Sequence changes in a minibinder to a bacterial response regulator

The target was a response regulator from a Candidatus Competibacteraceae bacterium, possibly a single domain of it.

Target sequence: MIYVIDDDVSIRKALQRLLQSAGLPVCIFPSGDALLATVVPVAADCLIVDMHGPDGTGLELQQRLLQMGVRAPVIFTTGFDSEETRSKARQAGAVAFFLKPVDGQALLDAINSALEQAAP

Starting binder: SPNLSEEERKRRRAMANYYMAEAGGRVFKRALSARGLGPDDVSVEVLREEFRDFLKGFGELTEEEFENAFNLFLKFLKEEFAR

This is the structural model for those sequences.
């Protein structure tokens, strides 16, 4: 399952359509709290997480996942690009980082790569 | 969020429309290819109305926003056939 976490309803719906157009099973959530109230991701899943700018509310979600022992790969998206945000994403163990608007093929390639590396 | 600036709201709408145009390009390439058709085998008028229907449920666009998204959709559709 691909999980998309973004607080903007239009962005969530649009990303869902984009990923579904490539044959991926997708669920969307407005927040990390909404995600974790519904499901605990597994290593075969992949998360596409909006970082919400330099303060990194998506980084908080990834820290919670790590503390829970969740091994699902995380890809970050952001409307704000800086060396600080890129460094924070790398330190948190994200497998990829994209500035919005994300190139759809690049996002699909990153998802497929993450899922292949998670396979035993 | 009700506290977003007008500029940020416009950027978010444009971003969502960009993703929808790209999704449309992929969906419509697959549909046309299944019928043995290329991107030039369907009139622009038919593609416009089908793309408008594809956007139902994603919010209201101004005519300018729709035309911009439709032009991106046509670009993505041609790119999909060029792969």
């Amino acid at each position: 399952m691909i999980y998309v976490i973004d607080d903007d309803v239009s962005i969530r719906k649009a990303l869902q359509r984009l990923l579904q157009s490539a044959g991926l099973p997708v669920c969307i959530f407005p927040s990390g709290d909404a995600l974790l109230a519904t499901v605990v991701p597994v290593a075969a899943d992949c998360l596409i997480v909006d970082m919400h700018g330099p303060d990194g509310t998506g980084l908080e979600l990834q820290q919670r996942l790590l503390q829970m022992g969740v091994r699902a790969p995380v890809i970050f998206t952001t409307g704000f690009d800086s060396e600080e945000t890129r460094s924070k994403a790398r330190q948190a163990g994200a497998v990829a980082f994209f500035l919005k608007p994300v190139d759809g093929q690049a996002l699909l390639d990153a998802i497929n790569s993450a899922l292949e590396q998670a396979a035993p | 969020s009700p506290n977003l600036s007008e500029e940020e709201r416009k950027r978010r709408r444009a971003m969502a429309n960009y993703y929808m145009a790209e999704a449309g390009g992929r969906v419509f390439k697959r549909a046309l290819s299944a019928r043995g058709l290329g991107p030039d085998d369907v009139s622009v008028e038919v593609l416009r109305e089908e793309f408008r229907d594809f956007l139902k449920g994603f919010g209201e666009l101004t005519e300018e926003e729709f035309e911009n998204a439709f032009n991106l959709f046509l670009k993505f559709l041609k790119e999909e056939f060029a792969r």

All structures and binding outcomes here were predicted by computer, and none was measured in an experiment.

Trial 1 changed the binder's Tyr19 to Gln and Met20 to Gln, both in helix 1. Tyr19 had rested against the target's Ile11, Ala14, Leu15, Pro101 and Val102 and hydrogen-bonded to the Val102 backbone, while Met20 had met target Ala14 and Arg17. The pair was predicted to be strongly deleterious, and no reliable complex emerged. Polar amides probably covered this largely hydrophobic patch poorly.

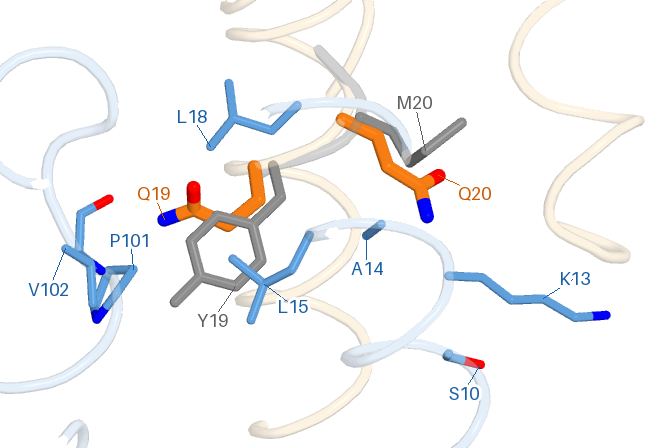
Tyr19 to Gln and Met20 to Gln, overlaid on the earlier pose near target Ala14 and Val102, with old side chains gray, new ones orange and target residues blue. Only one of the repeated predictions is pictured each time, with dashes for its possible hydrogen bonds; the description keeps to bonds found in a majority of the models.

Trial 2 took the same Tyr19 to Trp, along with Ala23 to Ile, a helix 1 site facing target Arg17 and Leu18. The prediction was strongly deleterious, leaving the binder's placement uncertain. Both side chains grew, so crowding was a plausible cause.

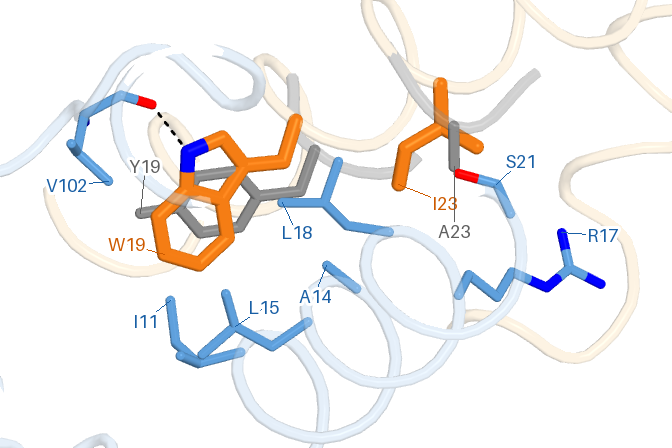
Tyr19 to Trp and Ala23 to Ile beside target Leu15, Arg17 and Leu18.

Trial 3 combined Arg12 to Trp with Ala23 to Asn. Arg12, in helix 1, had formed salt bridges with target Asp7 and Asp8, and Ala23 had lain against target Arg17 and Leu18. These mutations were predicted to be highly deleterious, with no dependable binding mode. Trp could not pair with the acids, and Asn may have suited the neighboring leucine poorly.

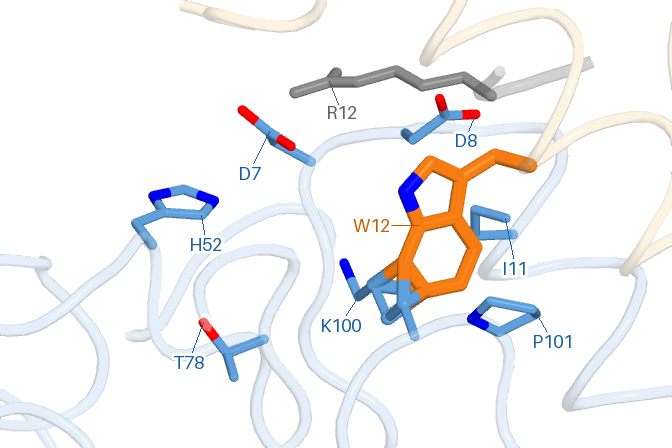
Arg12 to Trp near target Asp7 and Asp8.

In trial 4, Arg26 to Glu in helix 1 accompanied Arg83 to Asn at the binder's C terminus. Both arginines had hydrogen-bonded to target Gln105, and Arg26 had also touched target Ser21. A strongly deleterious effect was predicted, and the complex was unresolved. Shortening both partners of Gln105 together may have been costly.

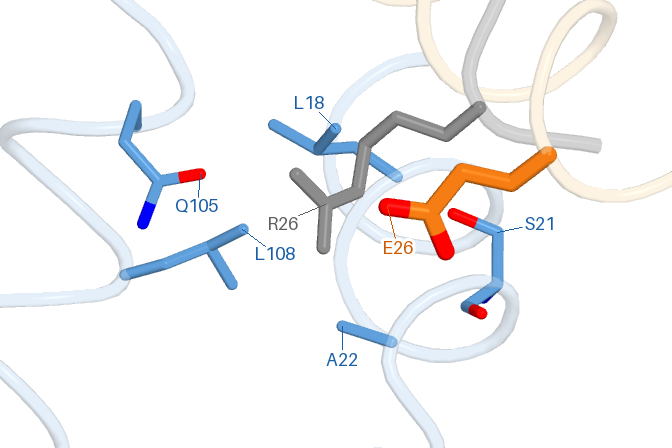
Arg26 to Glu near target Ser21 and Gln105.

Trial 5 paired Ala16 to Gly with Arg83 to Leu. Ala16, in helix 1, had nestled against target Ser10 and Ile11, and Arg83 had bonded to target Gln105. The result was predicted to be severely deleterious, without a trustworthy pose. Glycine removes a methyl group and tends to loosen helices, either of which could have contributed.

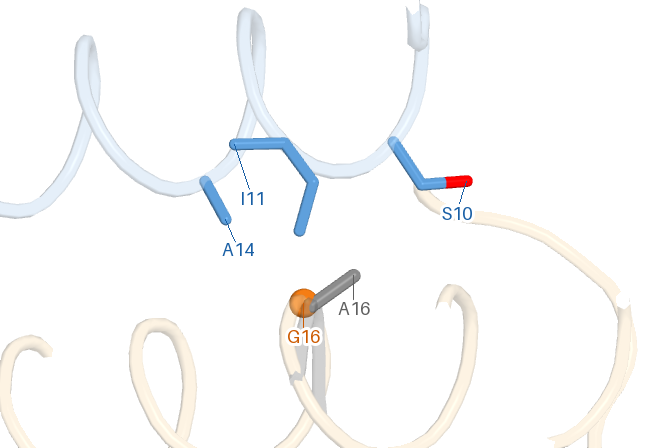
Ala16 to Gly beside target Ser10 and Ile11.

Trial 6 joined Met15 to Phe with Arg26 to Glu. Met15, in helix 1, had contacted target Ile11, Lys100 and Pro101, and Arg26 had reached target Ser21 and Gln105. This too was predicted to be strongly deleterious, with no settled arrangement. Glu26 again came under suspicion, though the rigid ring at 15 may also have fitted badly.

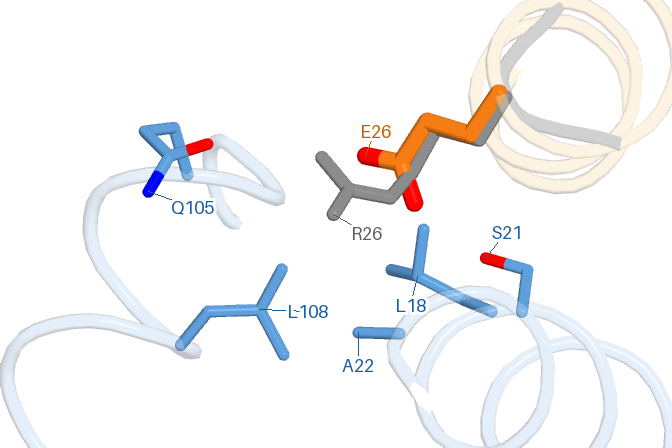
Arg26 to Glu, overlaid on the earlier pose near target Ser21 and Gln105.

Trial 7 made Met15 to Leu, beside target Ile11, Lys100 and Pro101, and Arg83 to Ser, beside target Gln105. The combination was predicted to be neutral, and the starting binder remained the best design so far. Leu15 kept Ile11 and Pro101 but lost Lys100, and Ser83 had no lasting target contact. Small contact gains elsewhere may have compensated, but the Arg83 hydrogen bond appeared dispensable.

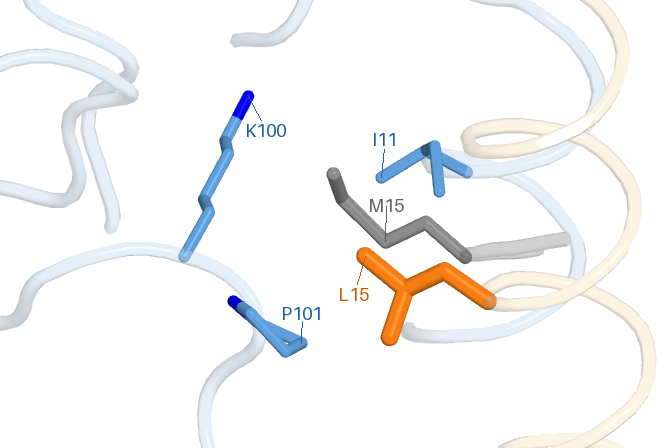
Met15 to Leu among target Ile11, Lys100 and Pro101.

Trial 8 tested Arg26 to Gln, at the site meeting target Ser21 and Gln105, with Phe54 to Ile. Phe54, in helix 2, had leaned on target Arg17. The pair was predicted to be strongly deleterious, and no credible complex formed. Losing the ring may have removed support for Arg17 or disturbed the binder's own core.

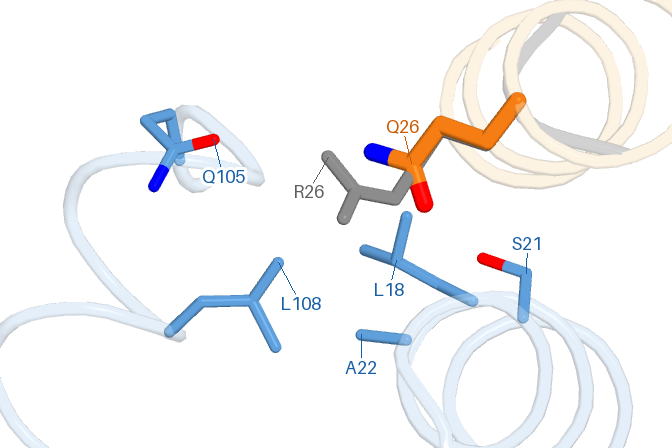
Arg26 to Gln, overlaid on the earlier pose near target Ser21 and Gln105.

Trial 9 introduced Arg26 to Lys and Val27 to Glu. Arg26 had engaged target Ser21 and Gln105, whereas its helix neighbor Val27 had only grazed Ser21. The prediction was strongly beneficial, making this the best design so far, and both mutations were carried forward. Lys26 kept the Gln105 hydrogen bond and lay against target Leu18 and Leu108. Glu27 met Ser21 and formed a salt bridge with target Arg17. The new charge pair was a likely contributor, though neither mutation was tested alone.

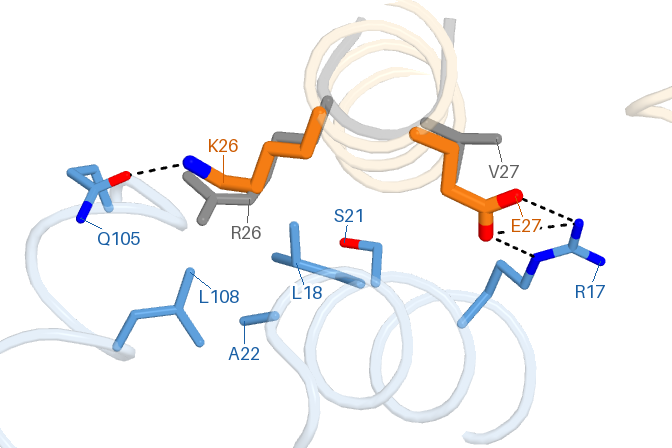
Arg26 to Lys and Val27 to Glu near target Arg17, Leu18 and Gln105.

Trial 10 combined Ala16 to Gly, facing target Ser10 and Ile11, with Phe54 to Glu, facing target Arg17. It was predicted to be highly deleterious, and the binder could not be placed reliably. An acid near Arg17 evidently did not guarantee a gain, perhaps because glycine weakened the helix or the aromatic ring was needed.

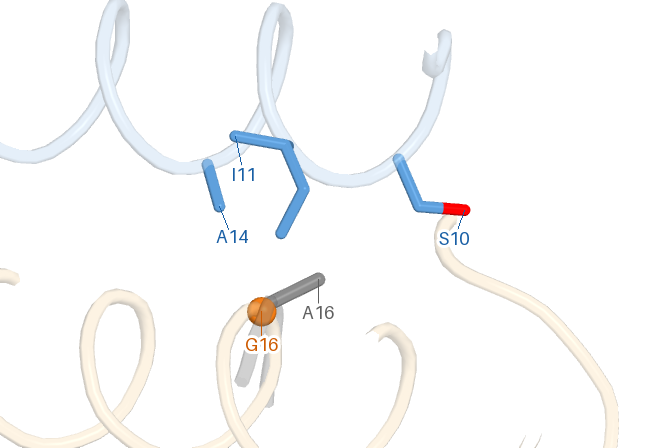
Ala16 to Gly near target Ser10, Ile11 and Ala14.

Trial 11 changed Glu22 to Arg and Glu27 to Trp. Glu22, in helix 1, had touched target Leu18 and hydrogen-bonded to the backbone of target Gly104 and Gln105, despite lying near the like-charged target Asp103. Glu27 had paired with target Arg17. The outcome was predicted to be strongly deleterious. Arg22 retained only Leu18, and Trp27 merely brushed target Ser21. Losing the backbone bonds and salt bridge probably outweighed any relief of repulsion.

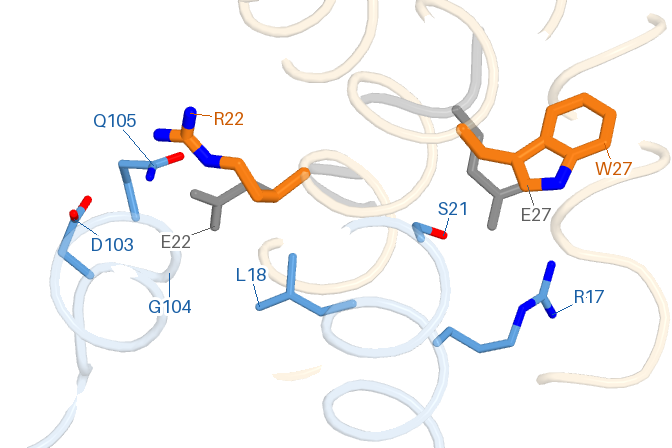
Glu22 to Arg and Glu27 to Trp near target Arg17, Asp103 and Gly104.

Trial 12 made Met15 to Ile, against target Ile11, Lys100 and Pro101, and Glu22 to Gln, at the position bonding to the target backbone beside Asp103. A strongly beneficial effect was predicted, and both mutations joined the best design so far. Ile15 preserved all three contacts. Gln22 kept target Leu18 and the Gly104 backbone bond, although the binder's hydrogen bonds to target Gln105 from positions 22 and 26 disappeared. The amide plausibly removed repulsion while retaining Glu's reach, and Ile may have helped too.

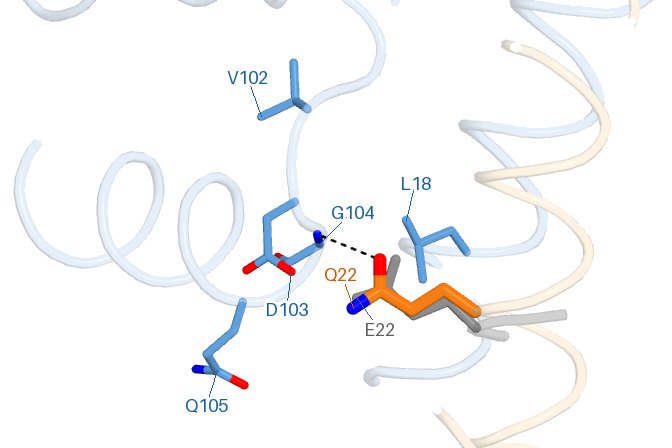
Glu22 to Gln near target Asp103 and Gly104.

Trial 13 tried Tyr19 to Ser and Gln22 to Asn. Tyr19 had filled the patch around target Leu15, Leu18 and Pro101, and both residues had hydrogen-bonded to the target backbone, at Val102 and Gly104 respectively. The pair was predicted to be severely deleterious, giving no convincing pose. Both replacements were polar but probably too short to reach those partners.

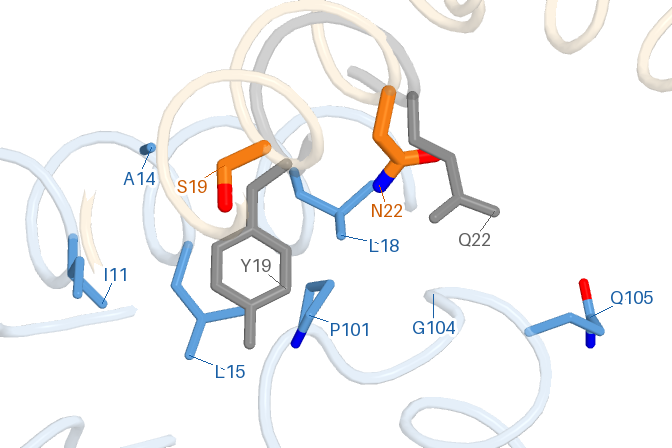
Tyr19 to Ser and Gln22 to Asn, overlaid on the earlier pose near target Leu18, Pro101 and Gly104.

Trial 14 paired Arg12 to Gln with Phe58 to Tyr. Arg12 had bridged target Asp7 and Asp8 and touched target Ile11, while Phe58, in a loop, had met target Lys13 and Ala14. The prediction was strongly deleterious. Gln12 kept only a simple contact with Asp8, and Tyr58 only Lys13. The missing salt bridges were the likeliest explanation.

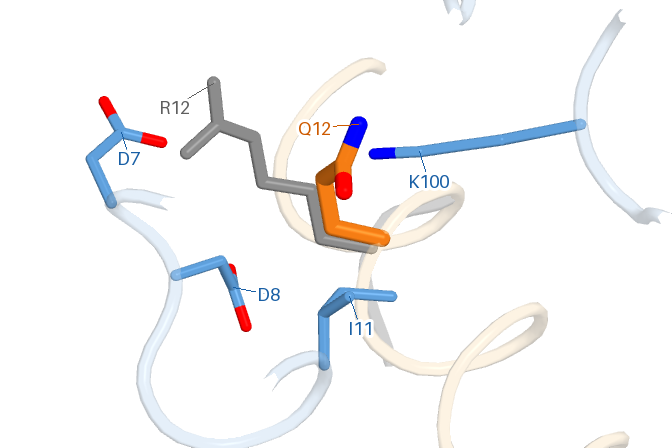
Arg12 to Gln beside target Asp7 and Asp8.

Trial 15 changed Ile15 to Phe, facing target Ile11, Lys100 and Pro101, and Met20 to Asn, facing target Ala14 and Arg17. Together they were predicted to be highly deleterious. Phe15 reached the same three residues, but Asn20 lost Arg17. The binder's Tyr19 also lost target Pro101, and Gln22 lost target Leu18, suggesting a poorer fit along the helix.

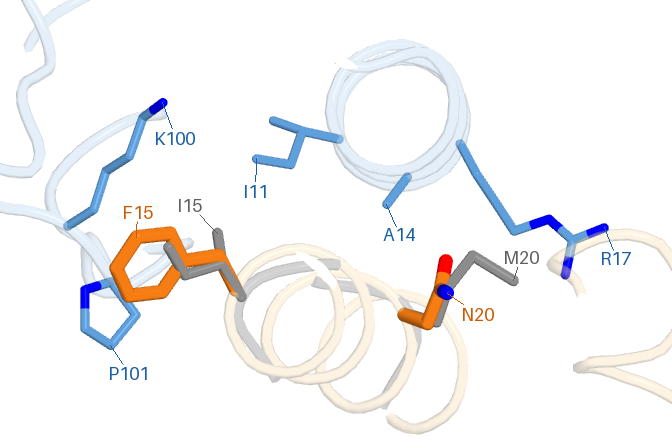
Ile15 to Phe and Met20 to Asn near target Ile11, Arg17 and Pro101.

Trial 16 made Lys26 to Ile and Gly59 to Met. Lys26 had touched target Leu18 and Ser21, while Gly59, in a loop, had no persistent target contact. The pair was predicted to be beneficial and was retained in the best design so far. Ile26 kept only Ser21, Met59 skimmed target Ser10, and the binder's Glu27 gained a hydrogen bond to Ser21. These small shifts did not clearly explain the gain.

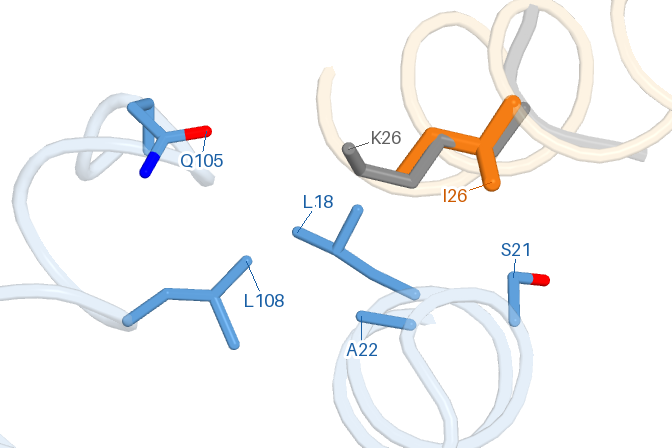
Lys26 to Ile near target Leu18 and Ser21.

That design was the best overall, with a confidently modelled interface and predicted binding far better than the start. It carried Met15 to Ile, Glu22 to Gln, Arg26 to Ile, Val27 to Glu and Gly59 to Met.

Final binder: SPNLSEEERKRRRAIANYYMAQAGGIEFKRALSARGLGPDDVSVEVLREEFRDFLKGFMELTEEEFENAFNLFLKFLKEEFAR

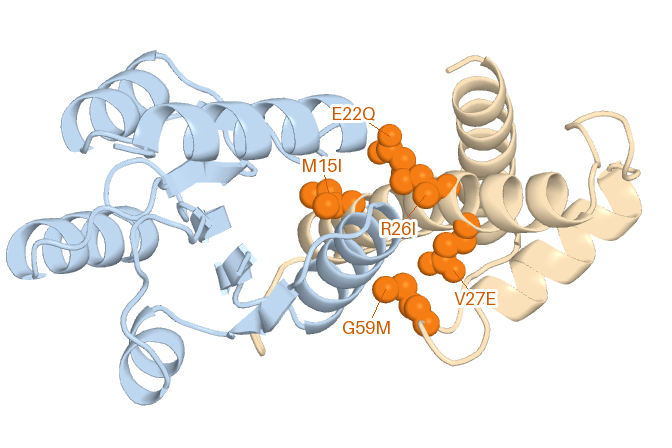
The final complex, with the target pale blue, the binder pale orange and side chains differing from the start as orange spheres.

The predictions favored an interface carried by the binder's helix 1, though paired mutations left individual roles inferred. At its center, Tyr19 covered the hydrophobic patch and bonded to the target's Val102 backbone, flanked by an aliphatic residue at 15, small alanines at 16 and 23, and Met20. Charges were best matched, with Arg12 against target Asp7 and Asp8, Glu27 against target Arg17, and neutral Gln22 beside target Asp103, where it finally formed a hydrogen bond. Position 26 accepted Lys or Ile, and Phe54 and Phe58 added support. The predictions disfavored designs that replaced Tyr19, broke the salt bridges, or placed Phe at 15, Gly at 16, polar amides at 20, larger residues at 23, or Glu or Gln at 26.